The target is a bacterial SUKH-3 domain-containing protein, with this sequence: MSIYLKNLTQRAQYLKILQSIGWYKGRKVDIQAFKQEALEKNAPFSEQIRSFLAEYSNLDTTVFIGFESNHSKPCYHYTFIITKEMSSYLYKTNDYKEIIRFADEETLCIGMMGYYYPAVCAIGRSGKLYFKHDYDDNVQVFDSILESISHELRHHQDLTCVSTTSEI

The starting design is a 65-residue minibinder: MSEDKIEELKVVLFMARRLLRNLKNSMEFAKEHGYSEEEAKKIIEDFEEEFERLLKRFERVLKMD

Computed backbone of the complex, before any changes:
């Protein structure tokens, strides 16, 4: 089902997109699967990590975003996967090894996020989010999911609508 | 085959499944919102670029020990 975004501020649009992914204010889900994985992988589970996972874990959603421009109405898709199942596949990937090499702190692998070709994502003991695309030599760092969405969509001012499919 | 290579292959297969589903759903979204033939062509071109990146990832995995 499509949600109308036109005539909202950019911040309101990003919040609507986050809500369409499955987030809501006050969200608090069971995180035992991630806690057990952190123990098995000898990975950190700080208060910042625990709080983030309580708010954002158990989401596996693809978001389709319409834009209006002078040349076209492009449609993009945004992948948002934060599940223990997805994260368990990622620890051995080159992308995650690059995150480990880049970060000045221990990290927990959490999933994949981004539009087009999603990045491997991890969270540091500090709560910082690290994103690595296999085609990009750089690791991107954000303080929040909203910051990452804002960055991904920063050049698309004319958002018109969003619809979603959820795997969960 | 090494465990690292096996896990990387699992990621490639996952991404391939999502690529096909995402194309289908993007075309359905485009149809629902009245996208023109040229706009739909752009979606397909973006899909082709995403597929080429997946192929490059697969080639890198094949070269692992």

The binder lays two helices across the target. The first runs from the target's Lys92 and Asn94, past Met112 and Asp60, to Phe64. The connecting loop meets the target's Lys73, and the second helix returns along its Tyr116, Tyr117 and Asp134. All structures and outcomes here are computed predictions, not assay results.

Round 1 changes glutamate 3 to glutamine in the first helix and glutamate 39 to isoleucine in the second. Once these are introduced, the predicted interaction weakens sharply. Glu3 only grazes the target, but Glu39 hydrogen bonds to the backbone of target Lys73, which an isoleucine side chain cannot do. That loss is a plausible cause, though the variant cannot be placed reliably on the target. The starting sequence remains the working design.

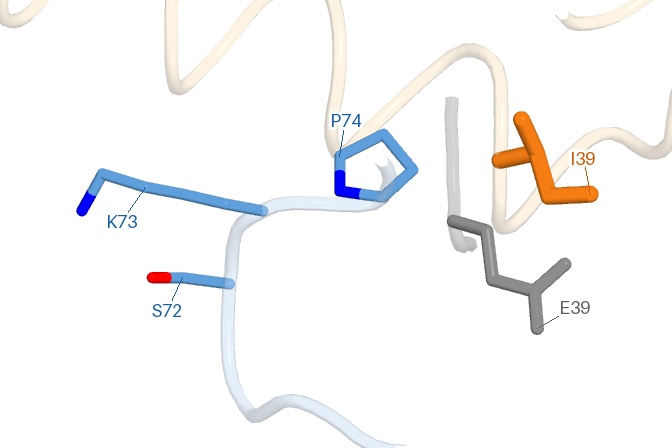
Glutamate 39 to isoleucine near target Ser72, Lys73 and Pro74, with the old side chain gray, the new one orange and target residues blue. The close-ups each come from a single predicted structure, whose polar contacts are dashed; the text goes by what most predictions agree on, which may be fewer bonds.

Round 2 changes glutamate 7 to leucine and methionine 15 to tyrosine, both in the first helix. The pair is predicted to hurt binding badly. Leu7 still rests on target Lys92, while Tyr15 keeps methionine's partners, Met112 and Tyr117, and bonds to the backbone of target Pro118. However, binder Arg18 and Arg21 lose touch with target Glu167. The bulky ring may shift the helix, buying a local bond at the expense of more distant ones.

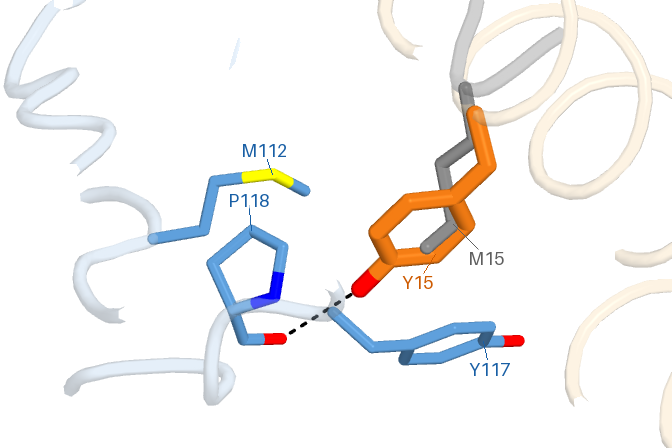
Methionine 15 to tyrosine near target Met112, Tyr117 and Pro118.

Round 3 changes asparagine 25 to lysine in the first helix and lysine 42 to arginine in the second. The predicted binding outlook is positive. Lys25 lies against target Phe64 as asparagine did, and its longer hydrocarbon stem may suit the ring better. Arg42 brushes target His71 and Ser72, where lysine had no steady partner. Nearby, binder Arg21 gains a hydrogen bond to target Thr62. Either substitution could be responsible, and both enter the working design.

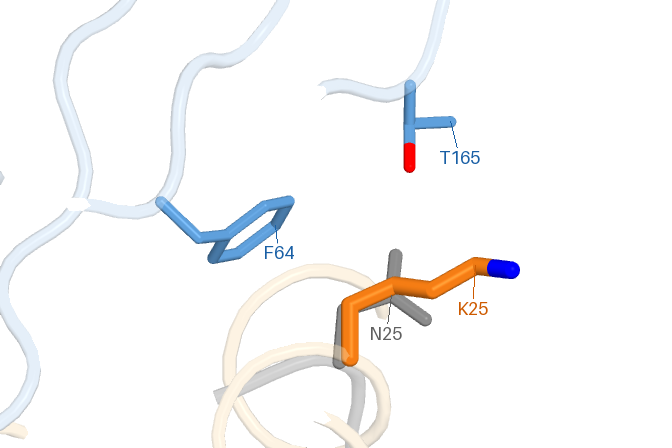
Asparagine 25 to lysine near target Phe64 and Thr165.

Round 4 changes arginine 21 to glutamine, arginine 53 to glutamine and arginine 60 to alanine. What they produce is much weaker predicted binding. In the first helix, Gln21 gives up the hydrogen bond to target Thr62 and the salt bridge to Glu167. In the second, Gln53 moves from target Tyr135 to Tyr117, and Ala60 loses the bridge to target Asp134. Depriving those acidic residues of their positive partners probably explains much of the drop.

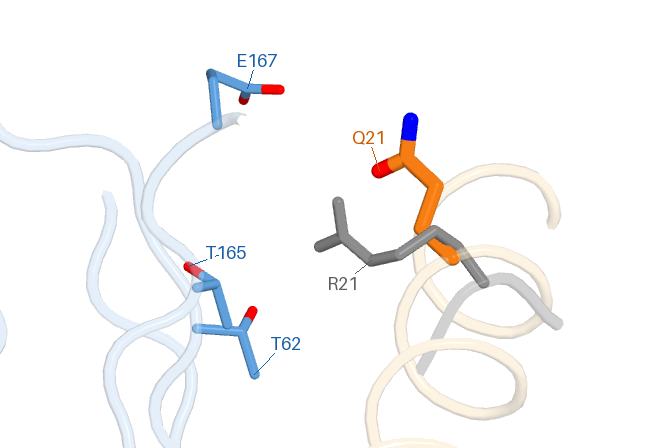
Arginine 21 to glutamine near target Thr62, Thr165 and Glu167.

Round 5 changes glutamate 7 to lysine and phenylalanine 29 to glutamate, toward opposite ends of the first helix. Introduced together, they have little effect on predicted binding. Phe29 covers a broad target patch including Phe64, Cys75 and Cys161, which Glu29 largely abandons. Meanwhile Lys7 adds contact with target Tyr89, and binder Asp4 gains a salt bridge to target Lys92. These gains may compensate, but the contacts do not clearly explain why so much packing can go. Neither substitution is kept.

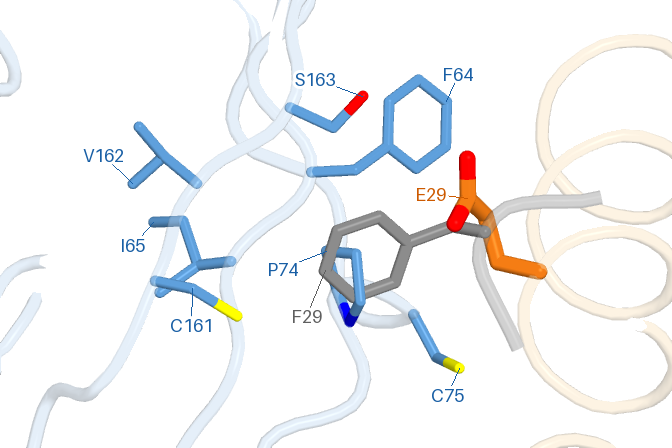
Phenylalanine 29 to glutamate among target residues including Phe64, Cys75, Cys161 and Ser163.

Round 6 changes aspartate 4 to glutamate, glutamate 7 to glutamine and lysine 10 to isoleucine, all early in the first helix. They leave predicted affinity about as it is. Glu4 preserves the salt bridge to target Lys97, and Ile10 takes over lysine's packing against target Tyr89. Gln7 adds hydrogen bonds to the target backbone at Ser88, Tyr91 and Lys92, but these may merely replace bonds to water. The working design stays unchanged.

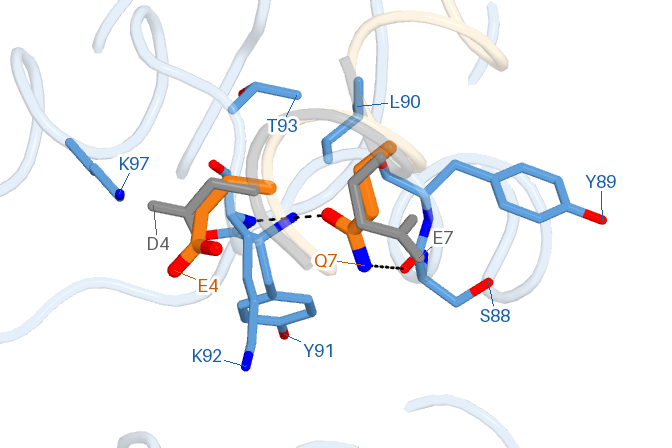
Glutamate 7 to glutamine and aspartate 4 to glutamate near target Ser88 through Thr93 and Lys97.

Round 7 changes phenylalanine 14 to aspartate in the first helix and arginine 57 to tyrosine in the second. With both in place, the modelled interaction weakens greatly. Phe14 sits on the target's hydrophobic Ile81 and Met86; aspartate reaches only Met86 and brings a charge to that nonpolar surface. Tyr57 still touches target Asp134 but cannot reproduce arginine's salt bridges to it and Asp95. Binder Arg21 also loses its partners. Either substitution could be costly.

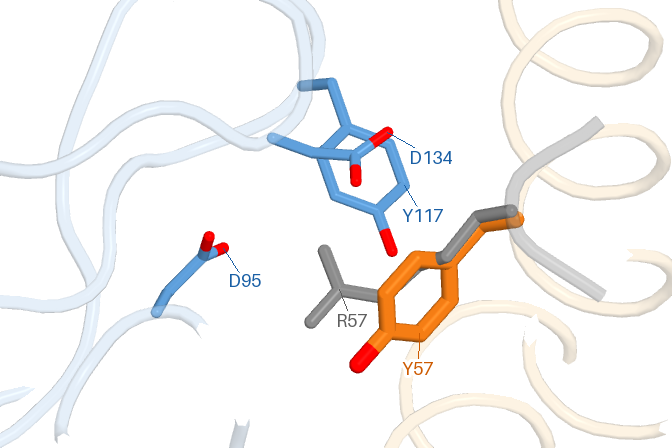
Arginine 57 to tyrosine near target Asp95, Tyr117 and Asp134.

Round 8 changes glutamate 7 to leucine, glutamate 8 to isoleucine and asparagine 22 to phenylalanine along the first helix. The combination is predicted to hurt binding severely. No dependable complex emerges, so only the old contacts offer clues. Isoleucine cannot supply Glu8's hydrogen bond to the backbone of target Asn94. Phenylalanine likewise cannot supply Asn22's bond to target His77, and may crowd the space beside it.

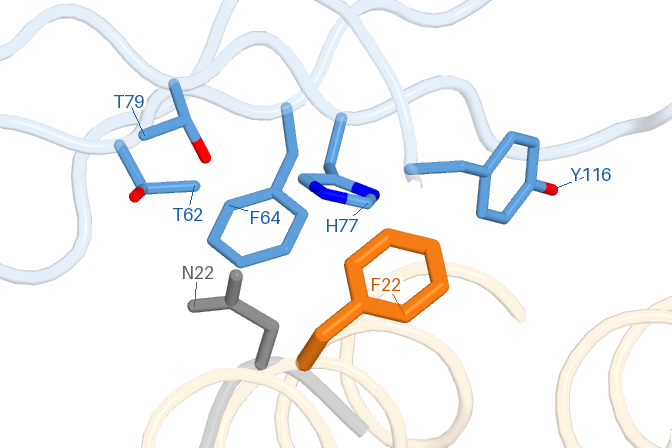
Asparagine 22 to phenylalanine near target Thr62, Phe64, His77, Thr79 and Tyr116.

Round 9 changes glutamate 3 to aspartate, methionine 15 to glutamate and glutamate 39 to proline. The computed binding outlook is strongly negative, and the binder's placement is uncertain. Asp3 keeps the negative charge that lay beside target Lys92, making it the mildest change chemically. Glu15 would push a charge against target Met112 and Tyr117. Pro39 removes the side chain that bonds to target Lys73 and may disturb the start of the second helix.

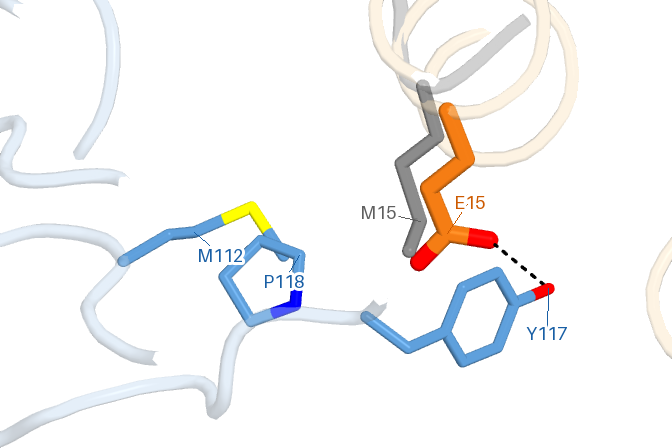
Methionine 15 to glutamate near target Met112, Tyr117 and Pro118.

Round 10 changes arginine 18 to methionine, glutamate 50 to proline and arginine 57 to isoleucine. What results is far weaker predicted binding, with no trustworthy arrangement of the two chains. Nonpolar residues cannot replace the salt bridges from Arg18 to target Asp60, or from Arg57 to target Asp95 and Asp134. Proline may also kink the middle of the second helix, where Glu50 meets target Tyr116.

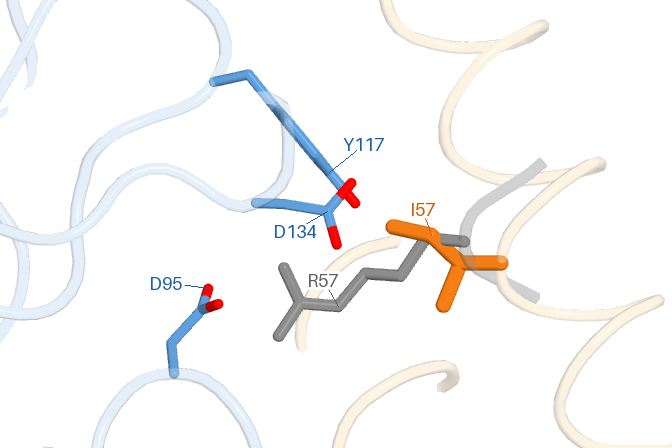
Arginine 57 to isoleucine near target Asp95, Tyr117 and Asp134.

Round 11 changes glutamate 8 to aspartate in the first helix and leucine 54 to serine in the second. In this binder, they have essentially no effect on predicted binding. Asp8 retains both the packing against target Thr93 and the bond to the Asn94 backbone, suggesting that a shorter acid can do the same job. Ser54 trades leucine's contact with target Tyr117 for a hydrogen bond to Tyr116. Neither is carried forward.

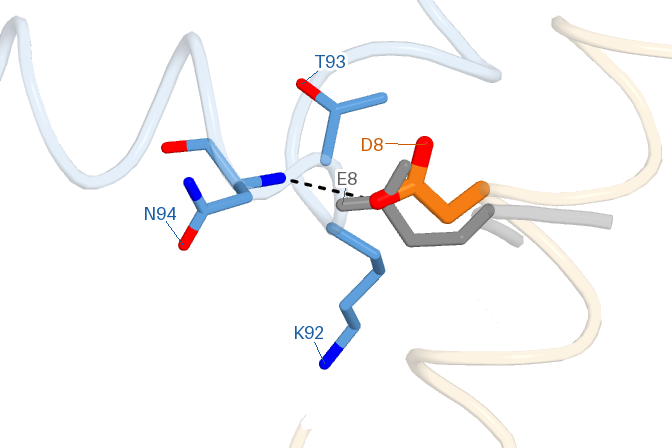
Glutamate 8 to aspartate near target Lys92, Thr93 and Asn94.

Round 12 changes leucine 19 to glutamine in the first helix, with glutamate 39 to aspartate and arginine 53 to leucine in the second. The set improves predicted affinity. Position 19 makes only slight contact before and after. Asp39 preserves the bond to the backbone of target Lys73 and adds packing against Ser72. Leu53 touches both target Tyr117 and Tyr135, where arginine met only Tyr135, and binder Glu50 also reaches Tyr117. A closer fit at the loop and a nonpolar group between the rings may both help. All three substitutions join the working design.

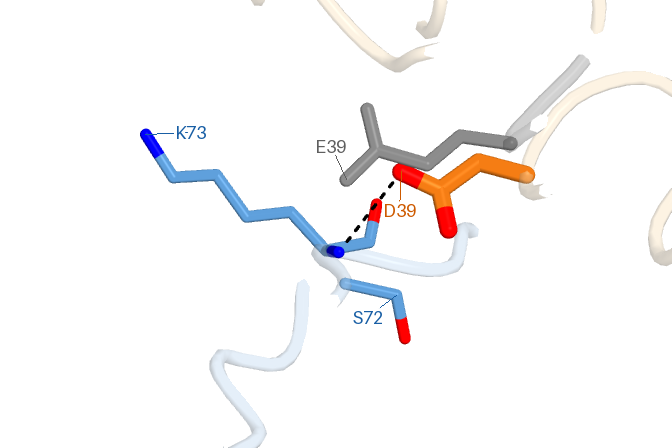
Glutamate 39 to aspartate near target Ser72 and Lys73.

Round 13 changes phenylalanine 14 to isoleucine, aspartate 46 to tyrosine and arginine 57 to alanine. Once they are introduced, the predicted interaction weakens. Ile14 keeps target Met86 but exchanges Ile81 for Tyr89. In the second helix, Tyr46 adds packing against target Tyr76 and bonds to the backbone of Tyr116, the residue aspartate also engaged. Ala57 forfeits the salt bridges to target Asp95 and Asp134, a loss the new packing may be unable to repay.

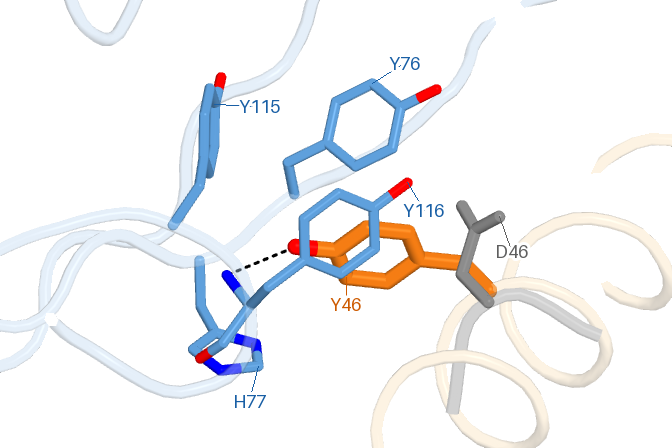
Aspartate 46 to tyrosine near target Tyr76, His77, Tyr115 and Tyr116.

Round 14 changes glutamate 7 to arginine, aspartate 39 to serine and leucine 54 to alanine. These substitutions are expected to hurt binding. Arg7 gains hydrogen bonds to target Tyr91 and the Ser88 backbone. But Ser39 loses the bond to target Lys73 and rests on Pro74 instead, while Ala54 scarcely reaches target Tyr117. Since a small residue at 54 is tolerated in round 11, position 39 is the likelier source of the decline.

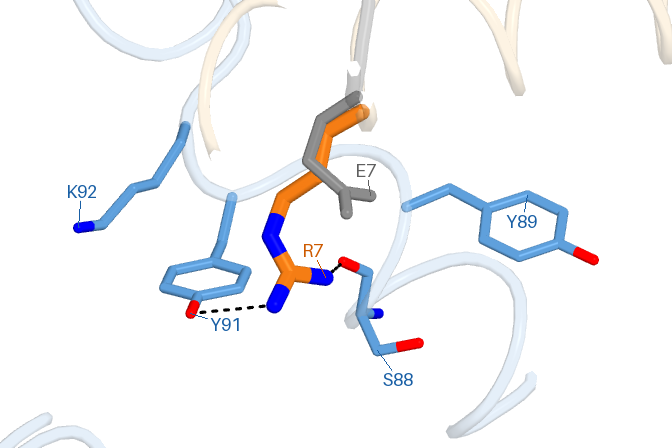
Glutamate 7 to arginine near target Ser88, Tyr89, Tyr91 and Lys92.

Round 15 changes glutamate 8 to lysine and leucine 53 to methionine, one in each helix. The predicted outlook for binding is very poor. Lys8 loses the bond to the backbone of target Asn94, as expected if that site needs a hydrogen bond acceptor, which lysine's side chain lacks. The flexible Met53 leaves target Tyr117 and only skims Tyr135. Both helices lose contacts, so both substitutions may contribute.

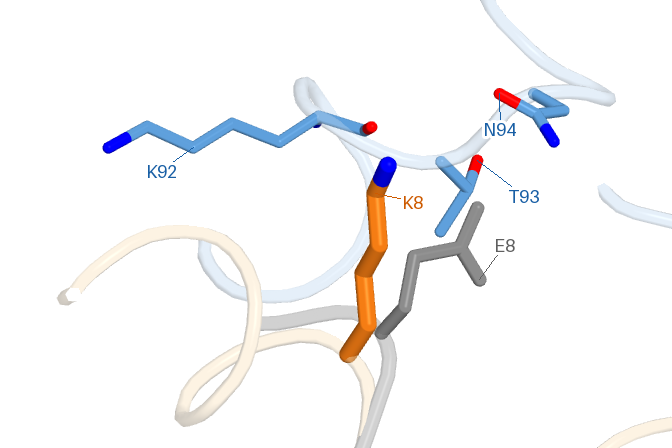
Glutamate 8 to lysine near target Lys92, Thr93 and Asn94.

Round 16 changes valine 11 to arginine and glutamate 32 to tyrosine in the first helix. What the pair produces is much weaker modelled binding. Val11 nestles against target Tyr89 and Leu90. Arg11 leaves Leu90 and bonds to the Tyr89 backbone, while binder Asp4, Glu7 and Glu8 lose their packing along target Lys92 and Thr93. The long arginine may pry this end away. Tyr32 engages target Ser166 through Ile168, where glutamate only grazed Ser2, but those gains do not rescue the design.

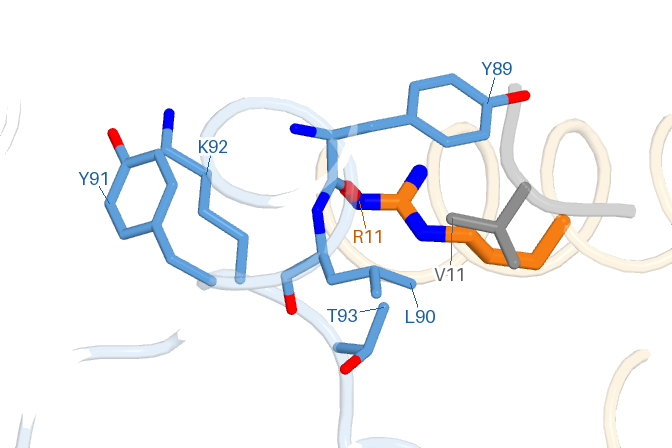
Valine 11 to arginine near target Tyr89 through Thr93.

Round 17 changes glutamate 8 to arginine in the first helix and isoleucine 43 to glutamate in the second. Introduced into the working design, they greatly impair predicted binding. Arg8 bonds to the target backbone at Lys92 instead of Asn94 and brings positive charge close to target Lys97, which loses its salt bridge with binder Asp4. Repulsion is a reasonable explanation. Position 43 touches the target only lightly either way, although a charge there could unsettle the binder's own packing.

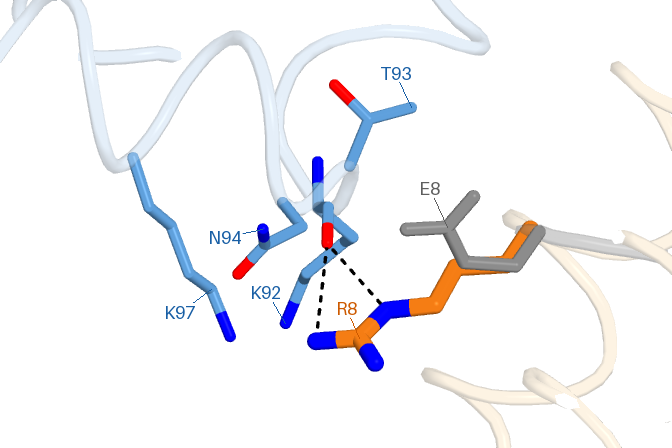
Glutamate 8 to arginine near target Lys92, Thr93, Asn94 and Lys97.

Round 18 changes asparagine 22 to lysine and glutamate 32 to lysine in the first helix, and aspartate 46 to threonine in the second. Together they lower predicted affinity. Lys22 stays on target His77 but swaps Phe64 for Thr62, possibly displacing binder Arg21, whose bond to Thr62 disappears. Thr46 retains packing against target Tyr116 but loses aspartate's hydrogen bond. Position 32 remains peripheral, so the lost bonds seem the better explanation.

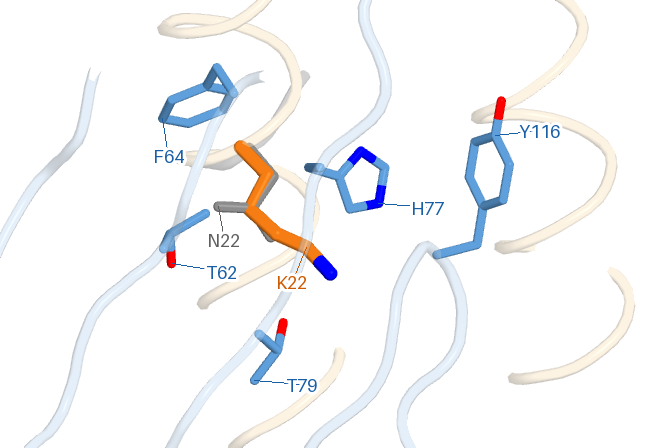
Asparagine 22 to lysine near target Thr62, Phe64, His77, Thr79 and Tyr116.

The best design overall is the working design from round 12, predicted to bind better than the start and modelled with a confident interface. It carries leucine 19 to glutamine, asparagine 25 to lysine, glutamate 39 to aspartate, lysine 42 to arginine and arginine 53 to leucine.

Its sequence is: MSEDKIEELKVVLFMARRQLRNLKKSMEFAKEHGYSEEDAKRIIEDFEEEFELLLKRFERVLKMD

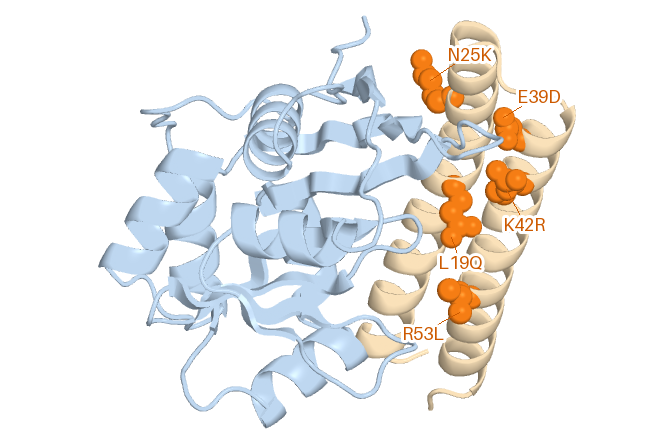
The final complex, with the target pale blue, the binder pale orange and side chains that differ from the start as orange spheres.

Because substitutions always come in groups, the preferences at single positions are inferences. The predictions favor acidic side chains at binder positions 8 and 39, where either glutamate or aspartate can bond to the target backbone at Asn94 and Lys73, respectively. They favor arginines at 18, 21, 57 and 60, facing the target's Asp60, Glu167, Asp95 and Asp134. Between these polar anchors they favor nonpolar residues of fitting size: Val11 against target Tyr89 and Leu90, Phe14 against Ile81 and Met86, Met15 against Met112 and Tyr117, and Leu53 against Tyr117 and Tyr135. The favored binder also has Asn22 and Lys25 beside target Phe64, and Asp46 bonded to target Tyr116. Binder positions 4, 7, 10, 29 and 54 show some latitude, at least in the combinations tried.

The predictions argue against positive charge at position 8, bulky replacements at 11 or 15, acids at 14 or 15, proline within the helices, and removal of the salt-bridging arginines. On this target, they favor new contacts that leave the existing backbone bonds and charge pairs intact.